# A Nanobody Against the PucR Helix-Turn-Helix Domain

What is the target? It is the C-terminal helix-turn-helix domain of a PucR protein from Actinomycetes, a type of fold that commonly binds DNA. The chain shown may be one domain of a longer protein.

Target sequence: MALVRHREGGIAGLVAPAEADAHARELLGPLGGSAPLTETLRTWLSLHGSWDRTAAALSVHRNTVRQRITRCATLLDADLDDPDVRMELWFALGRTDPPG

Where does the binder sit? The site combines helix residues W51, R62, R66, Q67, I69, T70, A73 and T74 with the loop D77, A78, D79, L80 and D81. It therefore offers greasy surface, two arginines and several acids.

What is the binder? It is a nanobody, numbered here sequentially along its chain rather than by an antibody scheme.

Starting sequence: QVQLVESGGGLVQAGDSLTLSCAASGRTSSIKKVGWFRQHPGKEREFVASIIVRDGTTYYADSVKGRFTISRDDVKNMVYLQMNSLKPEDTAVYYCAAVLVEVDSNDPGDFGYWGQGTQVTVSS

Predicted starting complex, target first:
């Protein structure tokens, strides 16, 4: 059993990588590994819930962003306006990014 | 989870009035908009009316404006659809629906929680 160790700065360094990965998989599991839903949610969160900026960043219509985000909220059973929810999702979504 | 249960449907005559009720339970504090939709036989669900939880703003489909009124009781977590001057064309299964994100559209695809529906039948 490995102890949780500080690795680098920020909250990511306070959590064992395997535990963080497992939590992310569990939390995001209802999205079914959908790249469009995951990418849209990540981008929308990073742009502070802006519909228009998210649509521009993804090169899709605002209606597409809306449909994807409302579907994420339903699948996750989550209030995406809640900052605690946004924080949990943002952290989990960082585990699904390619290393880089 | 949010659970929605409709009630108040039935068989009425053209010109009659009917009130539908939608009881919400579970994580009701997260609901941002509640809507009523209806589905005619063989058709897709269509928007009827909606209400924004934050400020009480209401929206109506053109086909029901002036005849239907949506209202909300915050204390009881109830949403009502008062349907006046009913027509045979109003015959449908009526659904209460909710969404957890405040969105500017009344597209049924944006609503993630749905009741089981209540039948309204209006005869000539």
């Amino acid at each position: 059993m490995a102890l949780v160790r500080h690795r680098e700065g920020g909250i990511a360094g306070l959590v064992a990588p395997a535990e963080a990965d497992a939590h992310a998989r569990e939390l995001l599991g209802p999205l079914g590994g959908s790249a469009p839903l995951t990418e849209t949610l990540r981008t929308w969160l990073s742009l502070h819930g802006s519909w228009d900026r998210t649509a521009a960043a993804l090169s899709v219509h605002r209606n597409t962003v809306r449909q994807r985000i409302t579907r994420c909220a339903t699948l996750l059973d989550a209030d995406l306006d809640d900052p605690d929810v946004r924080m949990e999702l943002w952290f989990a979504l960082g585990r699904t990014d390619p290393p880089g | 989870q949010v659970q929605l249960v409709e009630s108040g449907g039935g068989l009425v005559q053209a010109g009659d009035s009917l009130t539908l009720s939608c009881a919400a339970s579970g994580r009701t504090s997260s609901i941002k908009k509640v809507g009523w939709f209806r589905q005619h036989p063989g058709k897709e669900r269509e928007f009827v009316a909606s209400i924004i939880v934050r400020d009480g703003t209401t929206y109506y489909a053109d086909s029901v404006k002036g005849r239907f009124t949506i209202s909300r009781d915050d204390v009881k977590n109830m949403v009502y659809l008062q349907m006046n001057s009913l027509k045979p064309e109003d015959t449908a299964v009526y659904y209460c629906a909710a969404v957890l994100v405040e969105v500017d559209s009344n597209d049924p695809g944006d609503f993630g929680y749905w009741g089981q529906g209540t039948q309204v039948t209006v005869s000539s």

In the starting model, CDR1 residues R27 and K32 pair with the target's D77 and D79. In CDR3, V101 lies against W51, T70 and L80, while D104 and D110 form salt bridges with R62 and R66.

How far can the answers be trusted? Every structure and binding effect here is computed; none has been measured in a laboratory. Each variant is compared with the template, the best-ranked design so far.

## 1. E102S

Weaker or stronger: the binder with E102S, a change in CDR3?

Prediction: Neither; the template stays. E102 only grazes the target's W51 and D81. S102 hydrogen-bonds to D81 through both backbone and side chain, but the binder's S105 loses its contact with R66. Perhaps the gain and loss offset each other.

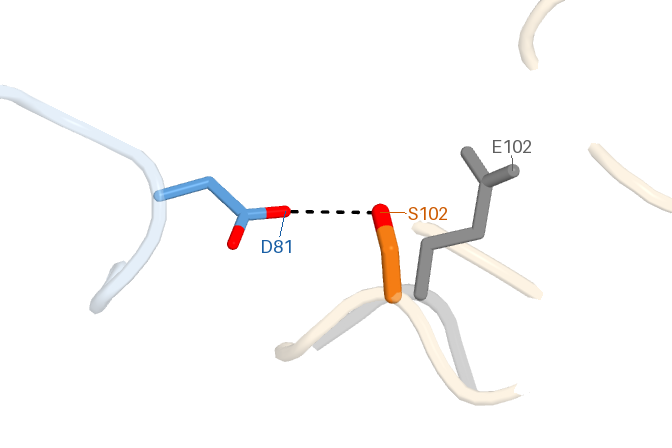
E102S in close-up, with the old side chain gray, the new one orange and the target's D81 blue. Each close-up shows one of several predicted models, with close polar atoms joined by dashes; the text follows the consensus of the predictions, so the two can differ.

## 2. S105E

Relative to the template, is the S105E variant, changed in CDR3, a tighter or a looser binder?

Prediction: Tighter, and it becomes the template. S105 hydrogen-bonds to the target's R66; E105 forms a salt bridge with it instead. The binder's D104 loses its salt bridge with R62. A likely reason for the gain is that a negative side chain suits this basic patch better than a neutral one.

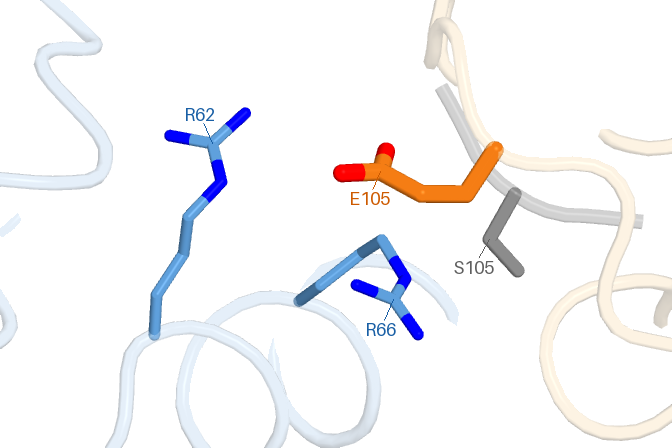
S105E in close-up, with the target's R62 and R66.

## 3. D110Y

What would you expect if D110Y, in CDR3, were applied to the template?

Prediction: Expect weaker binding; the template stays. D110 touches the target's R66 and forms a salt bridge with it. Y110 spreads over R66, Q67 and T70 but carries no charge. The broader contact probably doesn't make up for the lost ion pair.

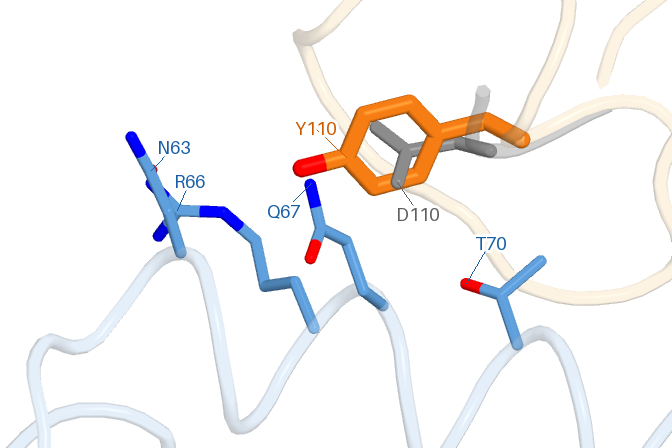
D110Y in close-up, with target residues including R66, Q67 and T70.

## 4. V101L

Should V101L, in the middle of CDR3, go into the next round?

Prediction: No; it seems to undermine binding severely, and the template stays. V101 nestles against the target's W51 and T70. The model gives no reliable placement for L101, so its contacts can't explain the drop. The larger side chain may simply fit poorly here.

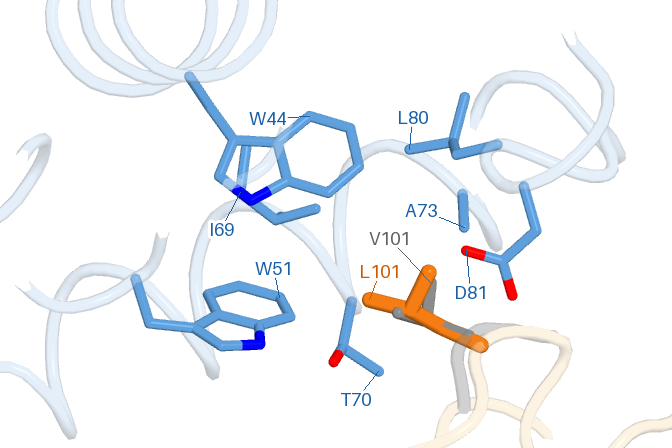
V101L in close-up, with target residues including W51, I69 and T70.

## 5. S30L

What happens to affinity for the target when S30L is introduced into CDR1?

Prediction: Affinity rises, and this variant becomes the template. S30 makes only slight contact with the target's D79, whereas L30 lies against D77, A78 and D79. The binder's L100 gives up its contact with D77. The larger, greasier side chain probably helps by covering more of the loop.

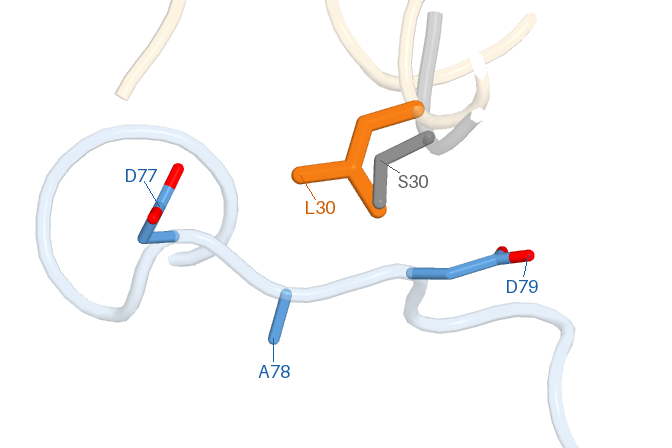
S30L in close-up, with the target's D77, A78 and D79.

## 6. L30R and D107Y

Is binding enhanced by the variant with L30R in CDR1 and D107Y in CDR3?

Prediction: No, it is greatly diminished, and the template stays. In the template, L30 covers the target's D77, A78 and D79, and D107 forms a salt bridge with R66. Neither new side chain can be placed reliably. Losing the acid opposite R66 may contribute, but the two changes can't be judged separately.

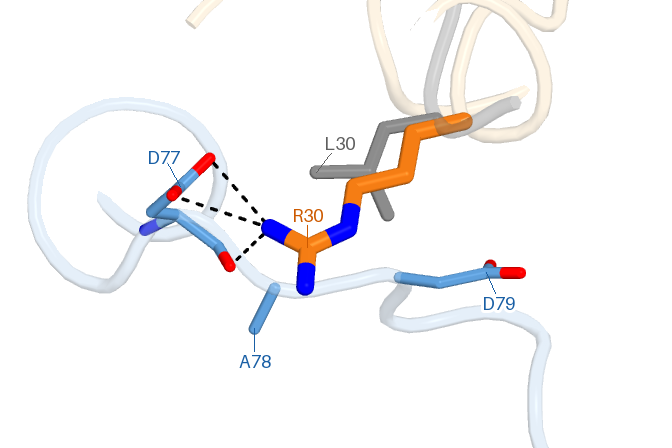
L30R in close-up, with the target's D77, A78 and D79.

## 7. K32R

Weaker or stronger: the binder with K32R, a change in CDR1?

Prediction: Weaker; the template stays. K32 forms salt bridges with the target's D79 and D81, while R32 keeps only the one with D79. The binder's L30 also loses contact with A78. Both side chains are positive, so the difference probably lies in size and shape rather than charge.

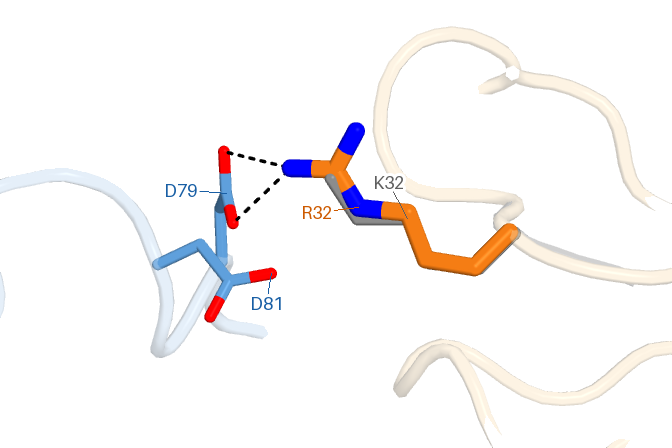
K32R in close-up, with the target's D79 and D81.

## 8. L100F and G112S

Relative to the template, is the variant with L100F and G112S, both in CDR3, a tighter or a looser binder?

Prediction: Tighter, and it becomes the template. F100 keeps L100's contact with the target's A73. G112 hardly meets T74, but S112 hydrogen-bonds to it. Meanwhile, the binder's D104 gains a salt bridge with R62 and E105 loses its own with R66. The new polar contact may help, though the pair can't be credited separately.

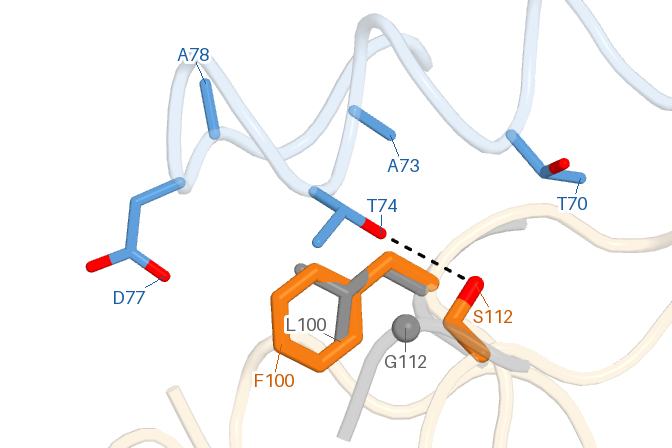
L100F and G112S in close-up, with target residues including A73 and T74.

## 9. V101R

What would you expect if V101R, in CDR3, were applied to the template?

Prediction: Expect much weaker binding; the template stays. V101 touches the target's W51, I69 and T70. R101 keeps W51 and gains a salt bridge with D81, but the binder's L30 loses D77, A78 and D79. F100, S112 and Y113 pick up new contacts with A78, T74 and D77 respectively. A long, charged side chain probably suits this largely greasy spot badly.

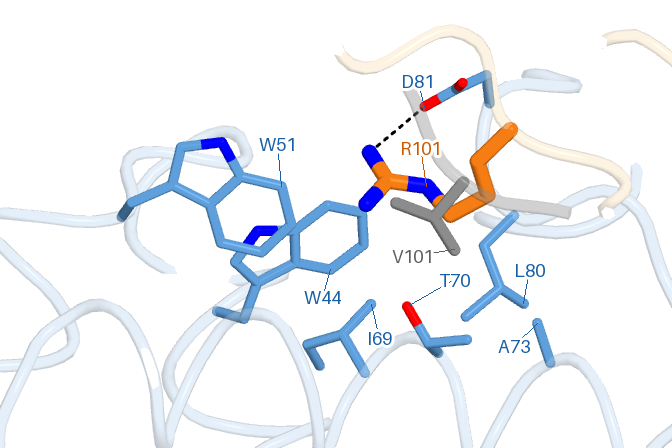
V101R in close-up, with target residues including W51, I69, T70 and D81.

## 10. K32S and S112H

Should K32S in CDR1 and S112H in CDR3 go into the next round together?

Prediction: No; together they seem to undermine binding severely, and the template stays. K32 forms salt bridges with the target's D79 and D81, and S112 hydrogen-bonds to T74. Neither replacement has a dependable modelled position. Losing the positive charge at 32 is a plausible cause, but the share due to S112H is unknown.

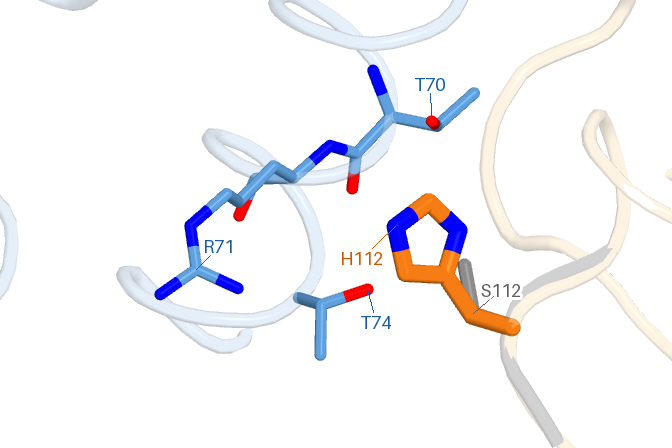
S112H laid onto the earlier design's pose, with the target's T70, R71 and T74.

## 11. I52V and G109K

What happens to affinity when I52V in CDR2 and G109K in CDR3 are introduced together?

Prediction: Affinity rises, and this variant becomes the template. Neither I52 nor V52 has a steady contact with the target. G109 has none either, and K109 only brushes Q67. The binder's D107 even loses its salt bridge with R66. These contacts don't explain the gain, and neither change can claim it.

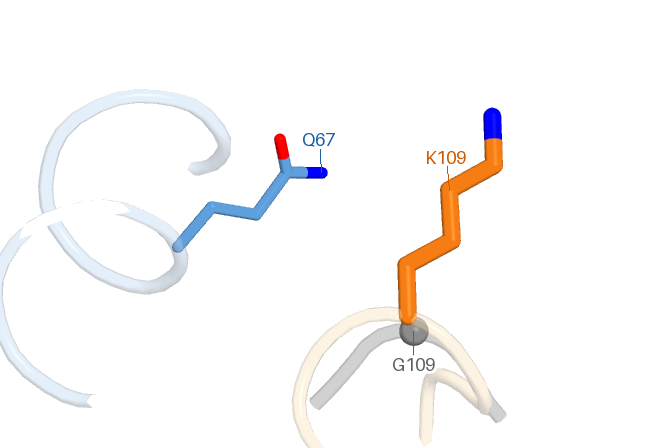
G109K in close-up, with the target's Q67.

## 12. V103L and Y113W

Is binding enhanced by the variant with V103L and Y113W, both in CDR3?

Prediction: No, it is greatly diminished, and the template stays. L103 still meets the target's R66, and W113 still meets T74. The binder's D104 gains a salt bridge with R66, while Q1 loses its backbone hydrogen bond to D77. Such modest shifts don't account for so large a drop. Both new side chains are bigger, so crowding is possible.

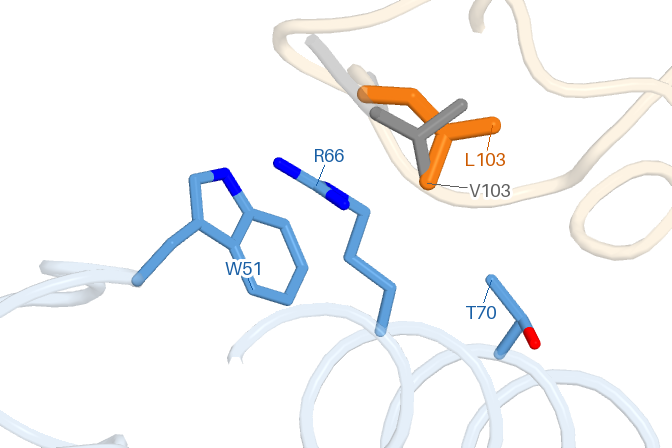
V103L in close-up, with the target's W51, R66 and T70.

## 13. D110A

Weaker or stronger: the binder with D110A, in CDR3?

Prediction: Much weaker; the template stays. D110 touches the target's R66 and forms a salt bridge with it; A110 keeps only the touch. The binder's E105 and D107 gain salt bridges with R66, yet D104 loses contact with W51. The neighboring acids apparently don't replace the charge lost at 110.

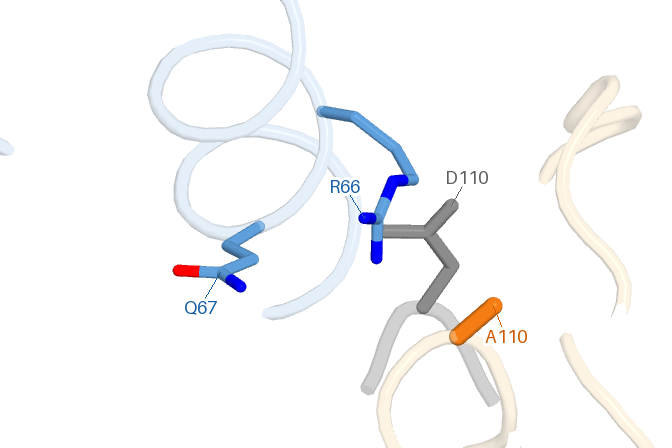
D110A in close-up, with the target's R66 and Q67.

## 14. Y113L

Relative to the template, is the Y113L variant, changed in CDR3, a tighter or a looser binder?

Prediction: Much looser; the template stays. Y113 rests against the target's T74, and L113 has no steady contact. The binder's Q1, R27 and L30 all lose contacts with D77. Gains by E102 at D81, V103 at W51 and D107 at R66 don't compensate. Leucine, lacking the ring, is probably too small to fill tyrosine's place.

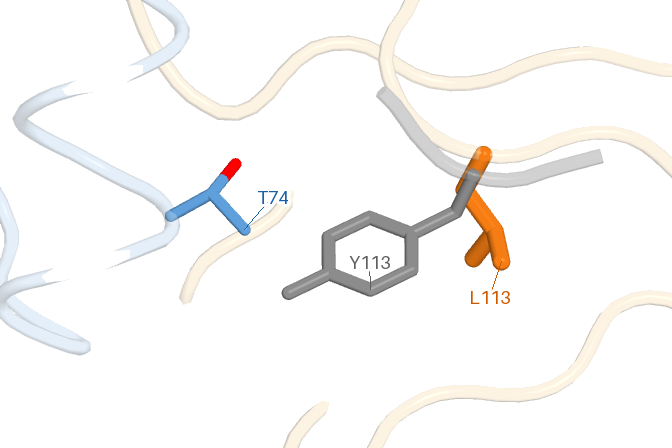
Y113L in close-up, with the target's T74.

## 15. L30I and K32R

What would you expect if L30I and K32R, both in CDR1, were applied together?

Prediction: Expect much weaker binding; the template stays. I30 keeps the target's A78 and D79 but loses D77. R32 keeps the salt bridge with D79 but only touches D81, where K32 has a second one. The binder's V101 gains L80, and E102 gains a backbone hydrogen bond to D81 while bringing like charges close. The weaker pairing with D81 may matter, but the two changes remain entangled.

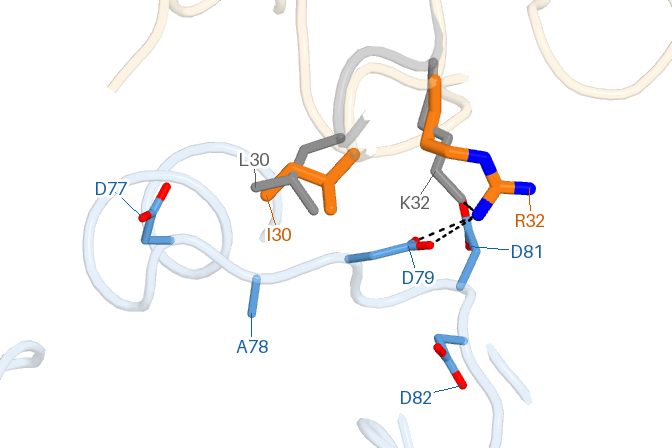
L30I and K32R in close-up, with target residues including D77, A78, D79 and D81.

## 16. L30S and S112G

Should L30S in CDR1 and S112G in CDR3 go into the next round together?

Prediction: No; the pair seems to undermine binding, and the template stays. L30 covers the target's D77, A78 and D79, but S30 reaches only D79. G112 loses the hydrogen bond to T74. Elsewhere, the binder's K32 loses D81, while F100 and V101 exchange some contacts for others. Reduced greasy cover is a likely factor, though the pair can't be divided.

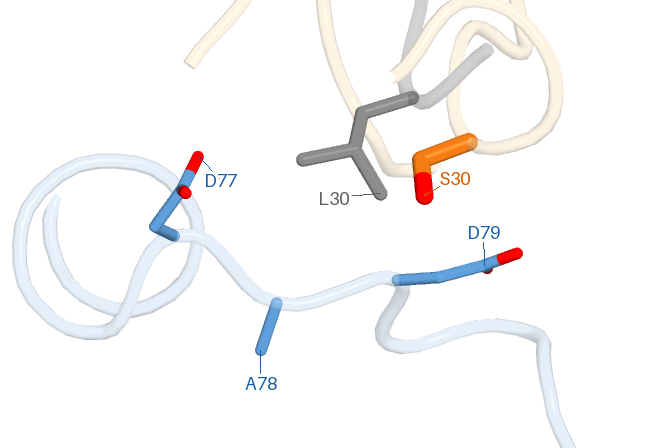
L30S in close-up, with the target's D77, A78 and D79.

## Which design ranks best overall?

It is the variant from question 11, predicted to bind far better than the start. It carries S30L, I52V, L100F, S105E, G109K and G112S.

Final sequence: QVQLVESGGGLVQAGDSLTLSCAASGRTSLIKKVGWFRQHPGKEREFVASIVVRDGTTYYADSVKGRFTISRDDVKNMVYLQMNSLKPEDTAVYYCAAVFVEVDENDPKDFSYWGQGTQVTVSS

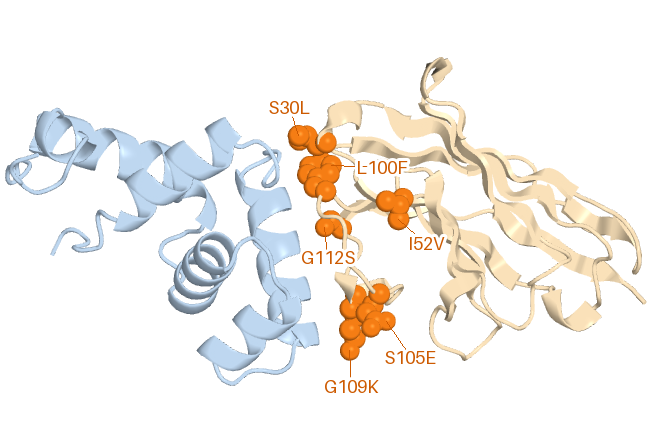
The whole final complex, with the target pale blue, the binder pale orange and the side chains that differ from the start shown as orange spheres.

## What does this target want from a binder?

At the acidic loop, the predictions favor lysine at 32, reaching D79 and D81; even arginine is expected to do worse. Beside it, leucine at 30 is favored over serine. Arginine and isoleucine there appear only in losing pairs, so their own effects are uncertain.

At the center, the predictions favor a compact, greasy valine at 101, against W51, I69 and T70. Both leucine and arginine are predicted to be very costly.

Around R62 and R66, acids are favored: glutamate at 105 over serine, and aspartate at 110 over tyrosine or alanine. D104 also pairs with this patch in the final model. Total charge isn't the whole story, since extra salt bridges from neighbors don't rescue D110A.

Near T74, tyrosine at 113 is clearly favored over leucine; tryptophan was tried only alongside V103L. Phenylalanine at 100 and serine at 112 came in together, as did valine at 52 and lysine at 109, so each pair is favored only as a pair.

What should be avoided? The predictions warn most clearly against enlarging V101, removing the acid at 110 or replacing Y113 with leucine.